Mutations in a minibinder against a DUF779 domain-containing protein

The target is a DUF779 domain-containing protein from Actinomycetes, possibly just one domain of it.

Target sequence: MSHLVAVTPAAAELIRSLRGQHGPLMFHQSGGCCDGSAPMCYPAGEFRTGSSDIRLAALMVDGVPEPVEFWISRAQWDRWQHTTLTIDVVPGRGSGFSLEAPEGLRFLLRSTLARRTNDLPDEPRQP

Starting binder: NNQRNYLVSGKQKGRKSDNPLSVVFVVKAKSEKEAVRRTSRKIKEYLRKQGITEGYEIEVEEL

Modelled complex:
Amino acid sequence: MSHLVAVTPAAAELIRSLRGQHGPLMFHQSGGCCDGSAPMCYPAGEFRTGSSDIRLAALMVDGVPEPVEFWISRAQWDRWQHTTLTIDVVPGRGSGFSLEAPEGLRFLLRSTLARRTNDLPDEPRQP
Amino acid sequence: NNQRNYLVSGKQKGRKSDNPLSVVFVVKAKSEKEAVRRTSRKIKEYLRKQGITEGYEIEVEEL
Repeated sequence: MSHLVAVTPAAAELIRSLRGQHGPLMFHQSGGCCDGSAPMCYPAGEFRTGSSDIRLAALMVDGVPEPVEFWISRAQWDRWQHTTLTIDVVPGRGSGFSLEAPEGLRFLLRSTLARRTNDLPDEPRQP
Repeated sequence: NNQRNYLVSGKQKGRKSDNPLSVVFVVKAKSEKEAVRRTSRKIKEYLRKQGITEGYEIEVEEL
């Protein structure tokens, strides 16, 4: 079962701004982090992903013409596959090479237990 | 304000295996139905580009 990756409106606004400044973007979450960790935001292609990385999500942000790929290490995926990961942003000093750092902002992952899909009513299709 | 933020996601139906890719869209819309209508083609196009031509599902949630 695939896990849902989400983006808050505030993070989406920052992604739009960074896209305008730097061109296409990507995220990478390295292994060894816990809830509240900071994913790195790079220009697309500048972080080399390898066989130990999983493209977990393609983030489509209104106003950004191409998907922003979210990559995570296999080790982290093995540990986090029971959660929903939300990309948020807060004021503060960002990670050194993450694109948002000069803005005085920091991307942040929030994790919550994945919701059970069978607990929600389905919307019926309209003929 | 009449617009709200929606999360619309698409993924391969059934088994994810070793590549659990999902497509996640954050969009402003007046309703869940509008949010899905505005995003579903782009989600499907991306999934198709990744080799998922059928067997996907779309979910929507207000943020």

All structures and binding changes described here are computational predictions, and none has been checked by measurement.

Trial 1 combines L21A and F25Y. The binder's Leu21, in a loop, rests against target Arg55 and Ala57, and its Phe25, on the second strand, lies on target Met60. The variant ranks far lower than the start and has no reliable bound model. Lost packing at position 21 may contribute, but the two effects cannot be separated.

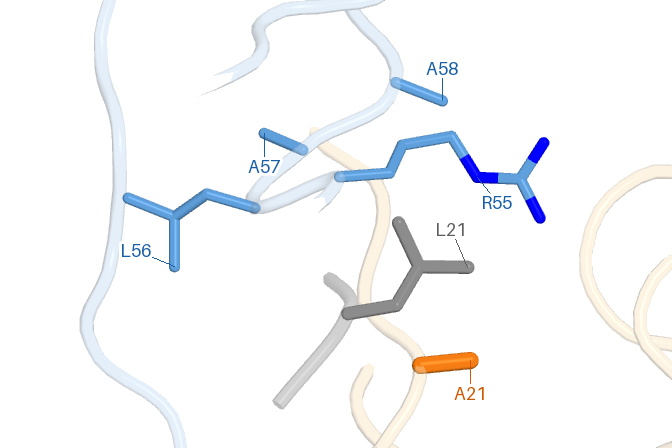
L21A, overlaid on the earlier design's pose, with the old side chain gray, the new one orange, and target Arg55 and Ala57 among the blue residues. Only one of the repeated predictions is pictured each time, with dashes for its possible hydrogen bonds; the text follows the consensus of the predictions, so the two can differ.

Trial 2 makes L21V alone, shortening the side chain that meets target Arg55 and Ala57. Predicted affinity is much lower, and the binder's placement becomes uncertain. Valine is still hydrophobic, so leucine's reach and shape probably matter.

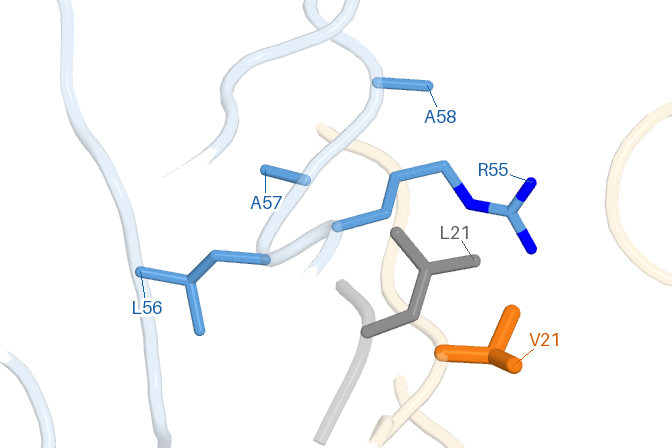
L21V beside target Arg55 and Ala57.

Trial 3 puts S22M and V26F on the second strand. Binder Ser22 forms backbone hydrogen bonds with target Leu56 and Ala58, while binder Val26 pairs likewise with target Met60 and touches target Val7. The predicted effect is strongly negative, with no dependable complex to inspect. Either larger side chain could disturb the pairing of the strands.

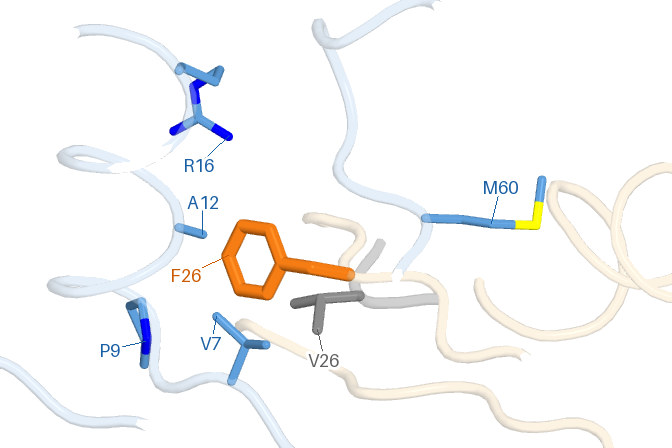
V26F near target Val7, Pro9 and Met60.

Trial 4, F25L, replaces the ring lying on target Met60. It is predicted to diminish binding sharply, and no clear binding arrangement emerges. Methionine packs well against aromatic faces, which a smaller aliphatic side chain probably cannot imitate.

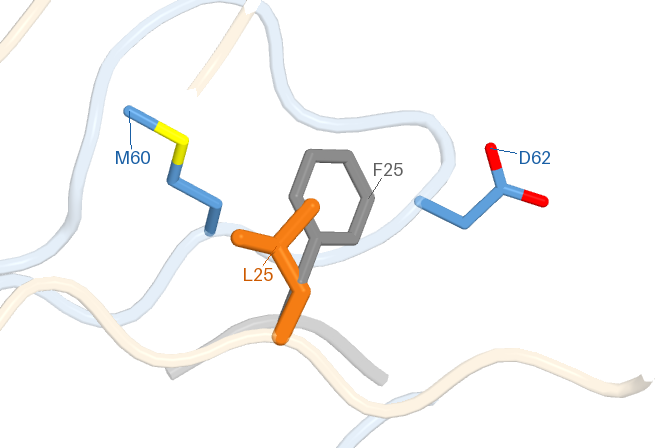
F25L with target Met60 and Asp62.

Trial 5, V26I, adds one carbon to the side chain touching target Val7. The design ranks far lower. Isoleucine keeps both that contact and the backbone bond to target Met60, so the contacts do not explain the loss.

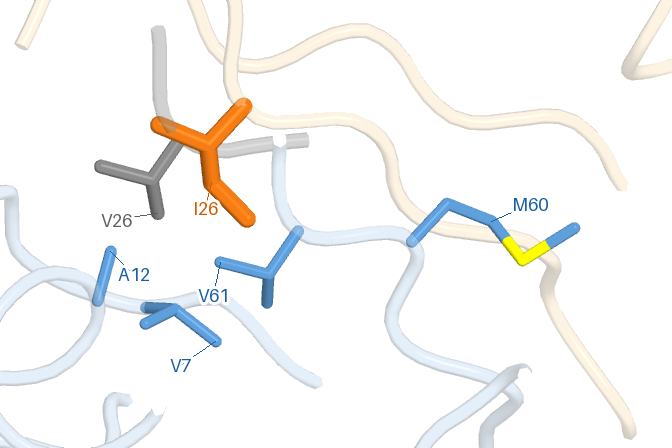
V26I among target Val7, Ala12 and Met60.

Trial 6 pairs F25I, at the contact with target Met60, with E59Q, at a third-strand glutamate lacking a stable target partner. Predicted affinity is far lower, and the binder cannot be placed reliably. By analogy with F25L, losing the ring is the likelier cause.

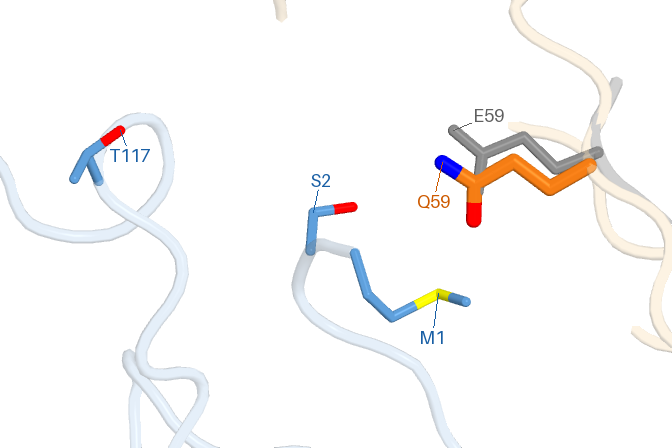
E59Q near target Met1, Ser2 and Thr117.

Trial 7 makes S9L on the first strand, where the serine has no consistent contact with the target. The mutation is predicted to be strongly deleterious. No trustworthy complex results, but leucine may be too bulky for this site.

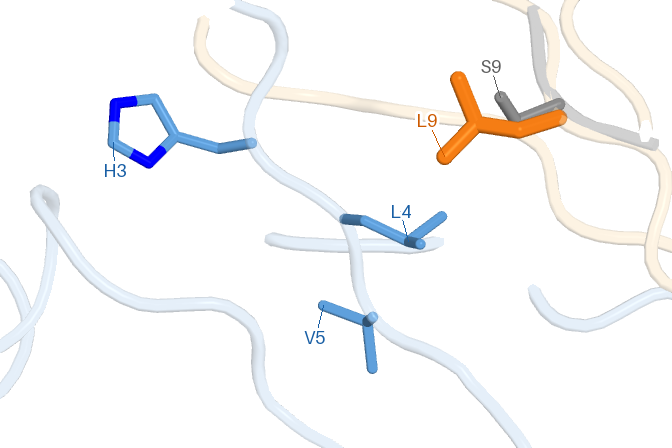
S9L beside target His3, Leu4 and Val5.

Trial 8, L21P, returns to the leucine against target Arg55 and Ala57. It ranks far below the running best, with its binding mode unresolved. Proline probably gives up leucine's packing and may also constrain the backbone just before the pairing strand.

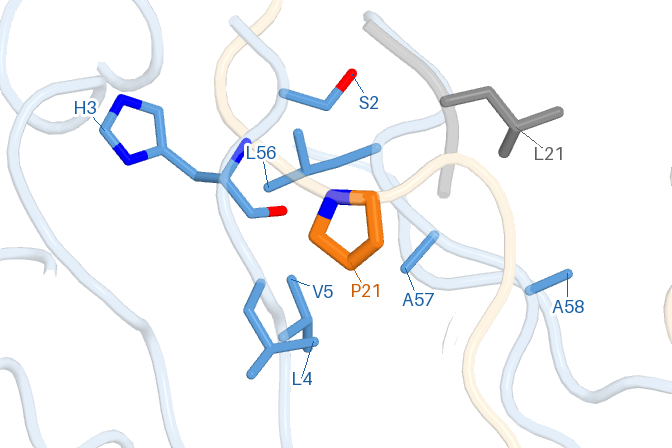
L21P, overlaid on the earlier design's pose, near target Leu56, Ala57 and Ala58.

Trial 9 combines K16M and V24A. Binder Lys16, in a loop, has no lasting target contact. Binder Val24 packs against target Val5 and Leu59 and shares backbone hydrogen bonds with target Ala58 and Met60. The pair is predicted to diminish binding greatly. The new contacts are uncertain, though alanine could leave a hydrophobic gap.

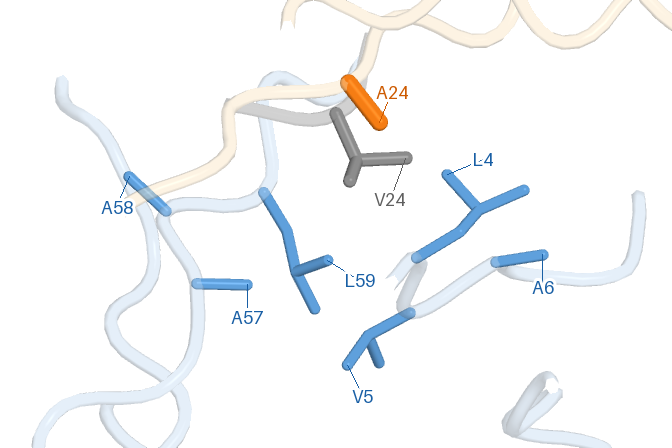
V24A among target Val5, Ala58 and Leu59.

Trial 10, V24L, enlarges that same side chain against target Val5 and Leu59. Predicted affinity is again much lower, without a credible bound structure. The site seems to suit valine's size, and its branching near the backbone also favors a strand.

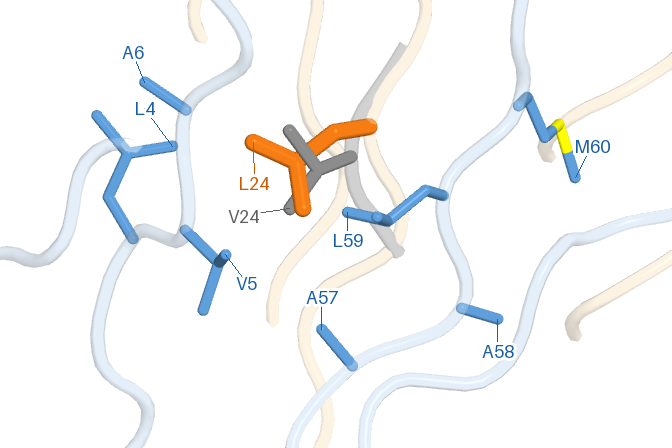
V24L among target Val5, Leu59 and Met60.

Trial 11 joins L7F and F25I. The binder's first-strand Leu7 touches target Ala6, and its Phe25 covers target Met60. The predicted effect is strongly negative, and the complex is poorly defined. Removing the ring at position 25 could suffice, leaving the effect of L7F unknown.

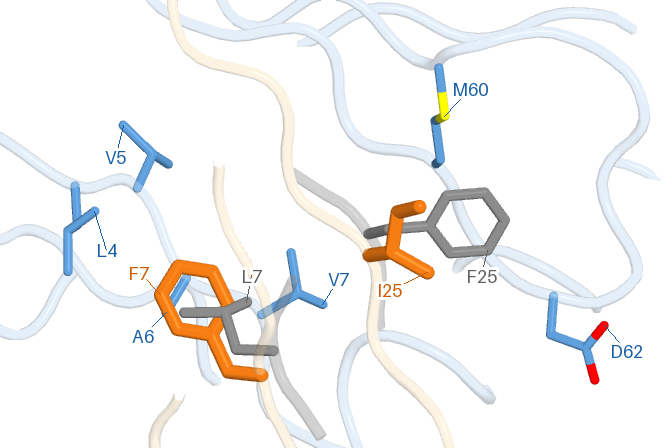
L7F and F25I with target Ala6, Met60 and Asp62.

Trial 12, F25W, enlarges the ring on target Met60. The variant ranks higher and becomes the running best. Binder Trp25 keeps that packing and adds a hydrogen bond to target Asp62. Elsewhere, binder Ser17 gains a backbone hydrogen bond to target Trp77, while binder Val26 loses its bond to target Met60. Tryptophan probably fits because it offers both an aromatic face for the methionine and an NH donor for the aspartate.

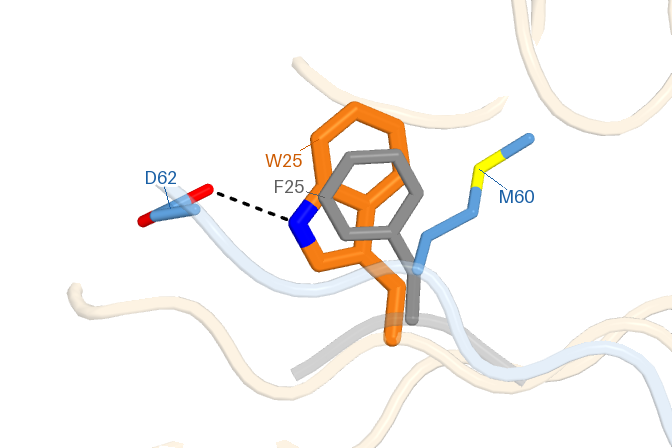
F25W with target Met60 and Asp62.

Trial 13 adds K11W and E61T to the F25W design. The binder's first-strand Lys11 only grazes target Leu4, and its third-strand Glu61 lies against target His3. Together the mutations are predicted to boost binding, and both are carried forward. Binder Trp11 packs against target Ser2, and binder Thr61 hydrogen-bonds to target His3. The binder's Arg15 also settles on target Leu4 and Leu120, and its Lys42 on target Met60. A closer fit around the target's N-terminus may explain the gain, though neither mutation can be credited alone.

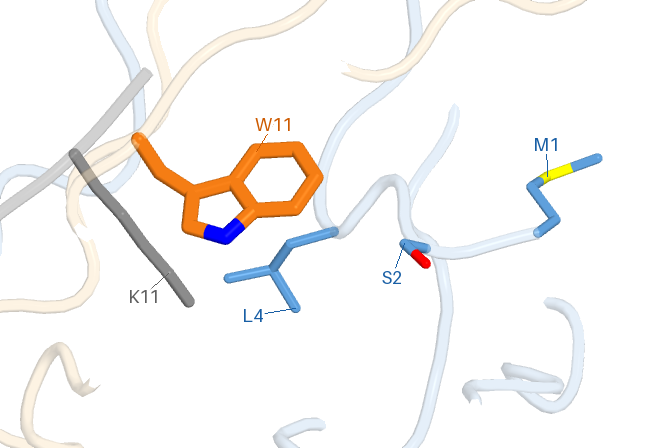
K11W near target Met1, Ser2 and Leu4.

Trial 14 makes N5F, where the first strand meets target Pro9, and R15Q, where a loop meets target Leu4 and Leu120. The pair is predicted to be neutral and is not kept. Binder Phe5 still touches target Pro9, and binder Gln15 moves to target Met1. Binder Ser17 gains a hydrogen bond to target Gln81, and binder Pro20 trades target Ile54 for Leu4. These exchanges may roughly cancel.

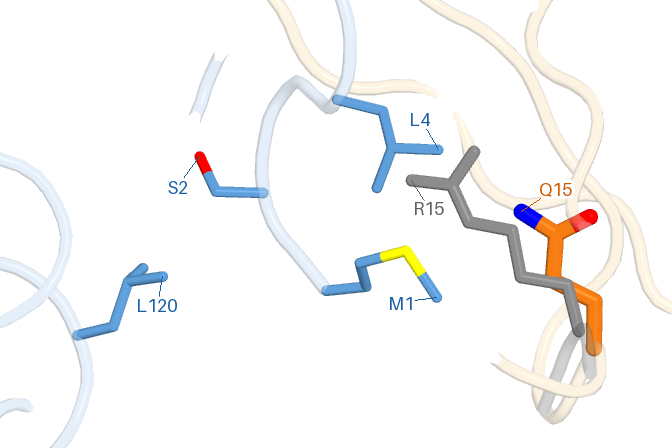
R15Q with target Met1, Leu4 and Leu120.

Trial 15 combines D18T and V60M. The binder's loop residue Asp18 brushes target Arg74, and its third-strand Val60 brushes target His3. Predicted affinity is about the same, so the running best stands. The threonine just reaches target Ile54 and the methionine just reaches target His3, suggesting that both remain peripheral.

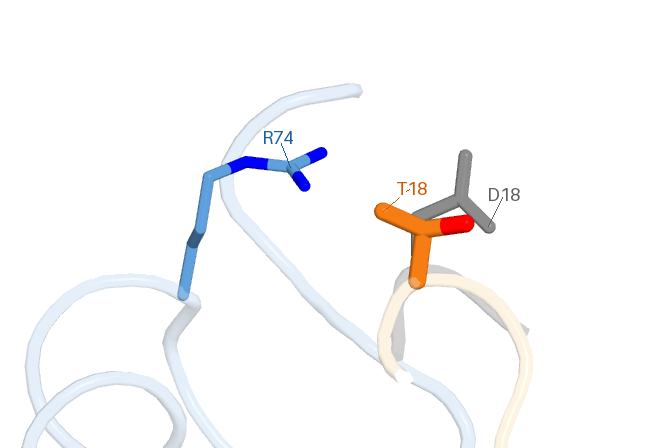
D18T beside target Arg74.

Trial 16 makes K16R and E59Y. Binder Lys16 now lies marginally against target Pro121 and Asp122, as does binder Glu59 against target Met1, Ser2 and His3. The variant ranks about level and is set aside. The arginine finds no stable partner, but the tyrosine packs against all three N-terminal residues and hydrogen-bonds to the backbone of target Met1. Binder Thr61 also gains packing on target His3. Losses may offset this, as binder Arg15, Lys42 and Tyr46 give up contacts with target Leu120, Met60 and Arg55, respectively.

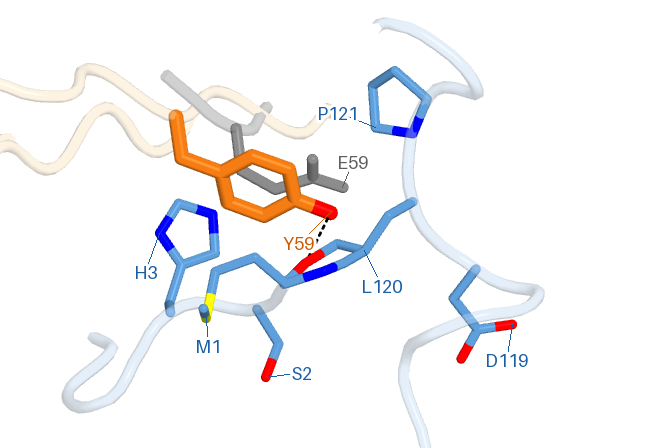
E59Y near target Met1, Ser2 and His3.

Trial 17 pairs E54K, at a loop position with no regular target contact, with E59Q, at the fringe of the target's first three residues. The predicted effect is neutral, and neither is kept. Binder Lys54 finds no partner and binder Gln59 only skims target Ser2 and His3, so charge here seems to matter little. This also points to F25I as the problem in trial 6.

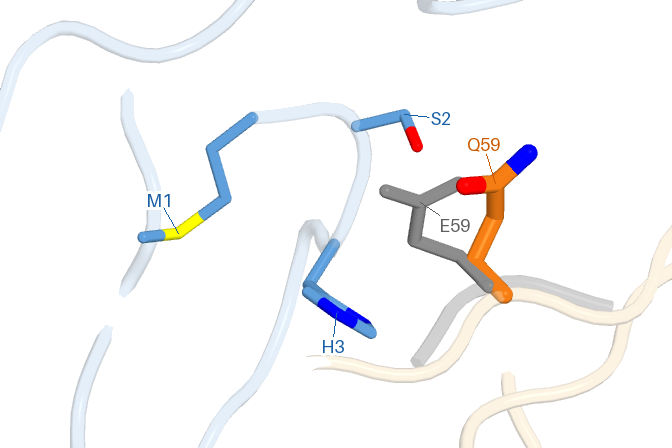
E59Q near target Met1, Ser2 and His3.

Trial 18 combines L7S and R15Y. In the running best, binder Leu7 packs against target His3 and Ala6, and binder Arg15 against target Leu4 and Leu120. Predicted affinity is far lower. The serine holds no contact, and the tyrosine merely grazes target Gln81. Binder Trp11 picks up target His3, but binder Val26, Lys42 and Tyr46 lose contacts with target Pro9, Met60 and Arg55, respectively. Since trial 14 tolerates a change at position 15, losing the leucine is the likelier cause, although the tyrosine may contribute.

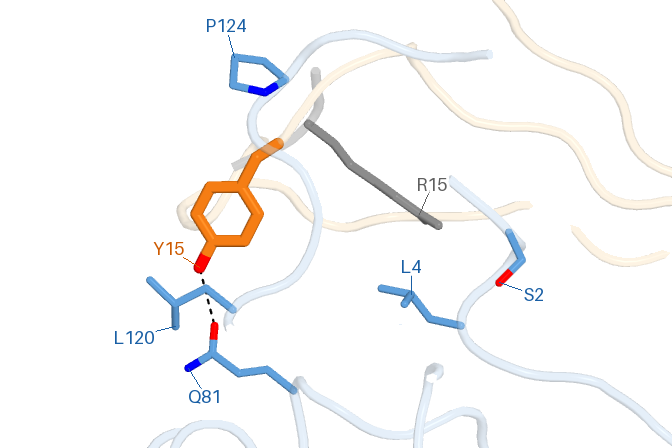
R15Y with target Leu4, Gln81 and Leu120.

The overall best is the design from trial 13, which carries K11W, F25W and E61T. It ranks far higher than the start, and its interface is modelled with confidence.

Final binder: NNQRNYLVSGWQKGRKSDNPLSVVWVVKAKSEKEAVRRTSRKIKEYLRKQGITEGYEIEVTEL

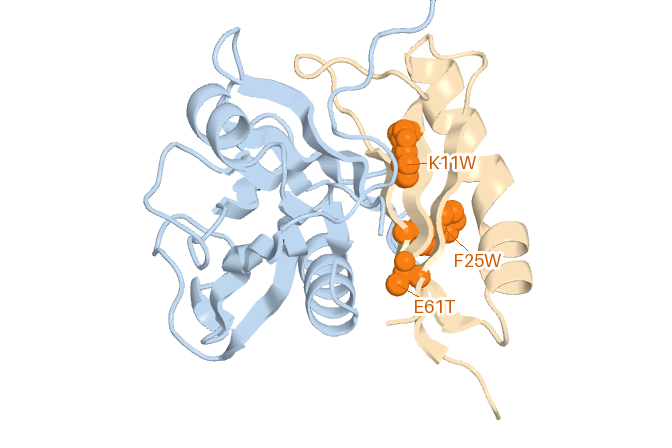
The final complex, with the target pale blue, the binder pale orange, and the side chains changed by K11W, F25W and E61T as orange spheres.

The predictions favor a binder whose second strand pairs, through the backbone at positions 22 and 24, with target Leu56, Ala58 and Met60. The binder's side chains along this stretch appear to need a precise fit: leucine at 21 and valine at 24 and 26, where even conservative substitutions rank far lower. Position 25 favors an aromatic ring on target Met60, best supplied here by tryptophan, which also reaches target Asp62. On the binder's helix, Tyr46 and Gln50 hydrogen-bond to target Arg55, though neither is varied.

Near the target's N-terminus, the predictions favor keeping binder Leu7 and the small Ser9, with Trp11 and Thr61 as a pair. They argue against leucine or isoleucine at binder position 25, added bulk at 9, 24 or 26, and shorter side chains at 21. The mutations tried at peripheral binder positions 16, 18, 54, 59 and 60 bring no predicted gain, even when they add contacts.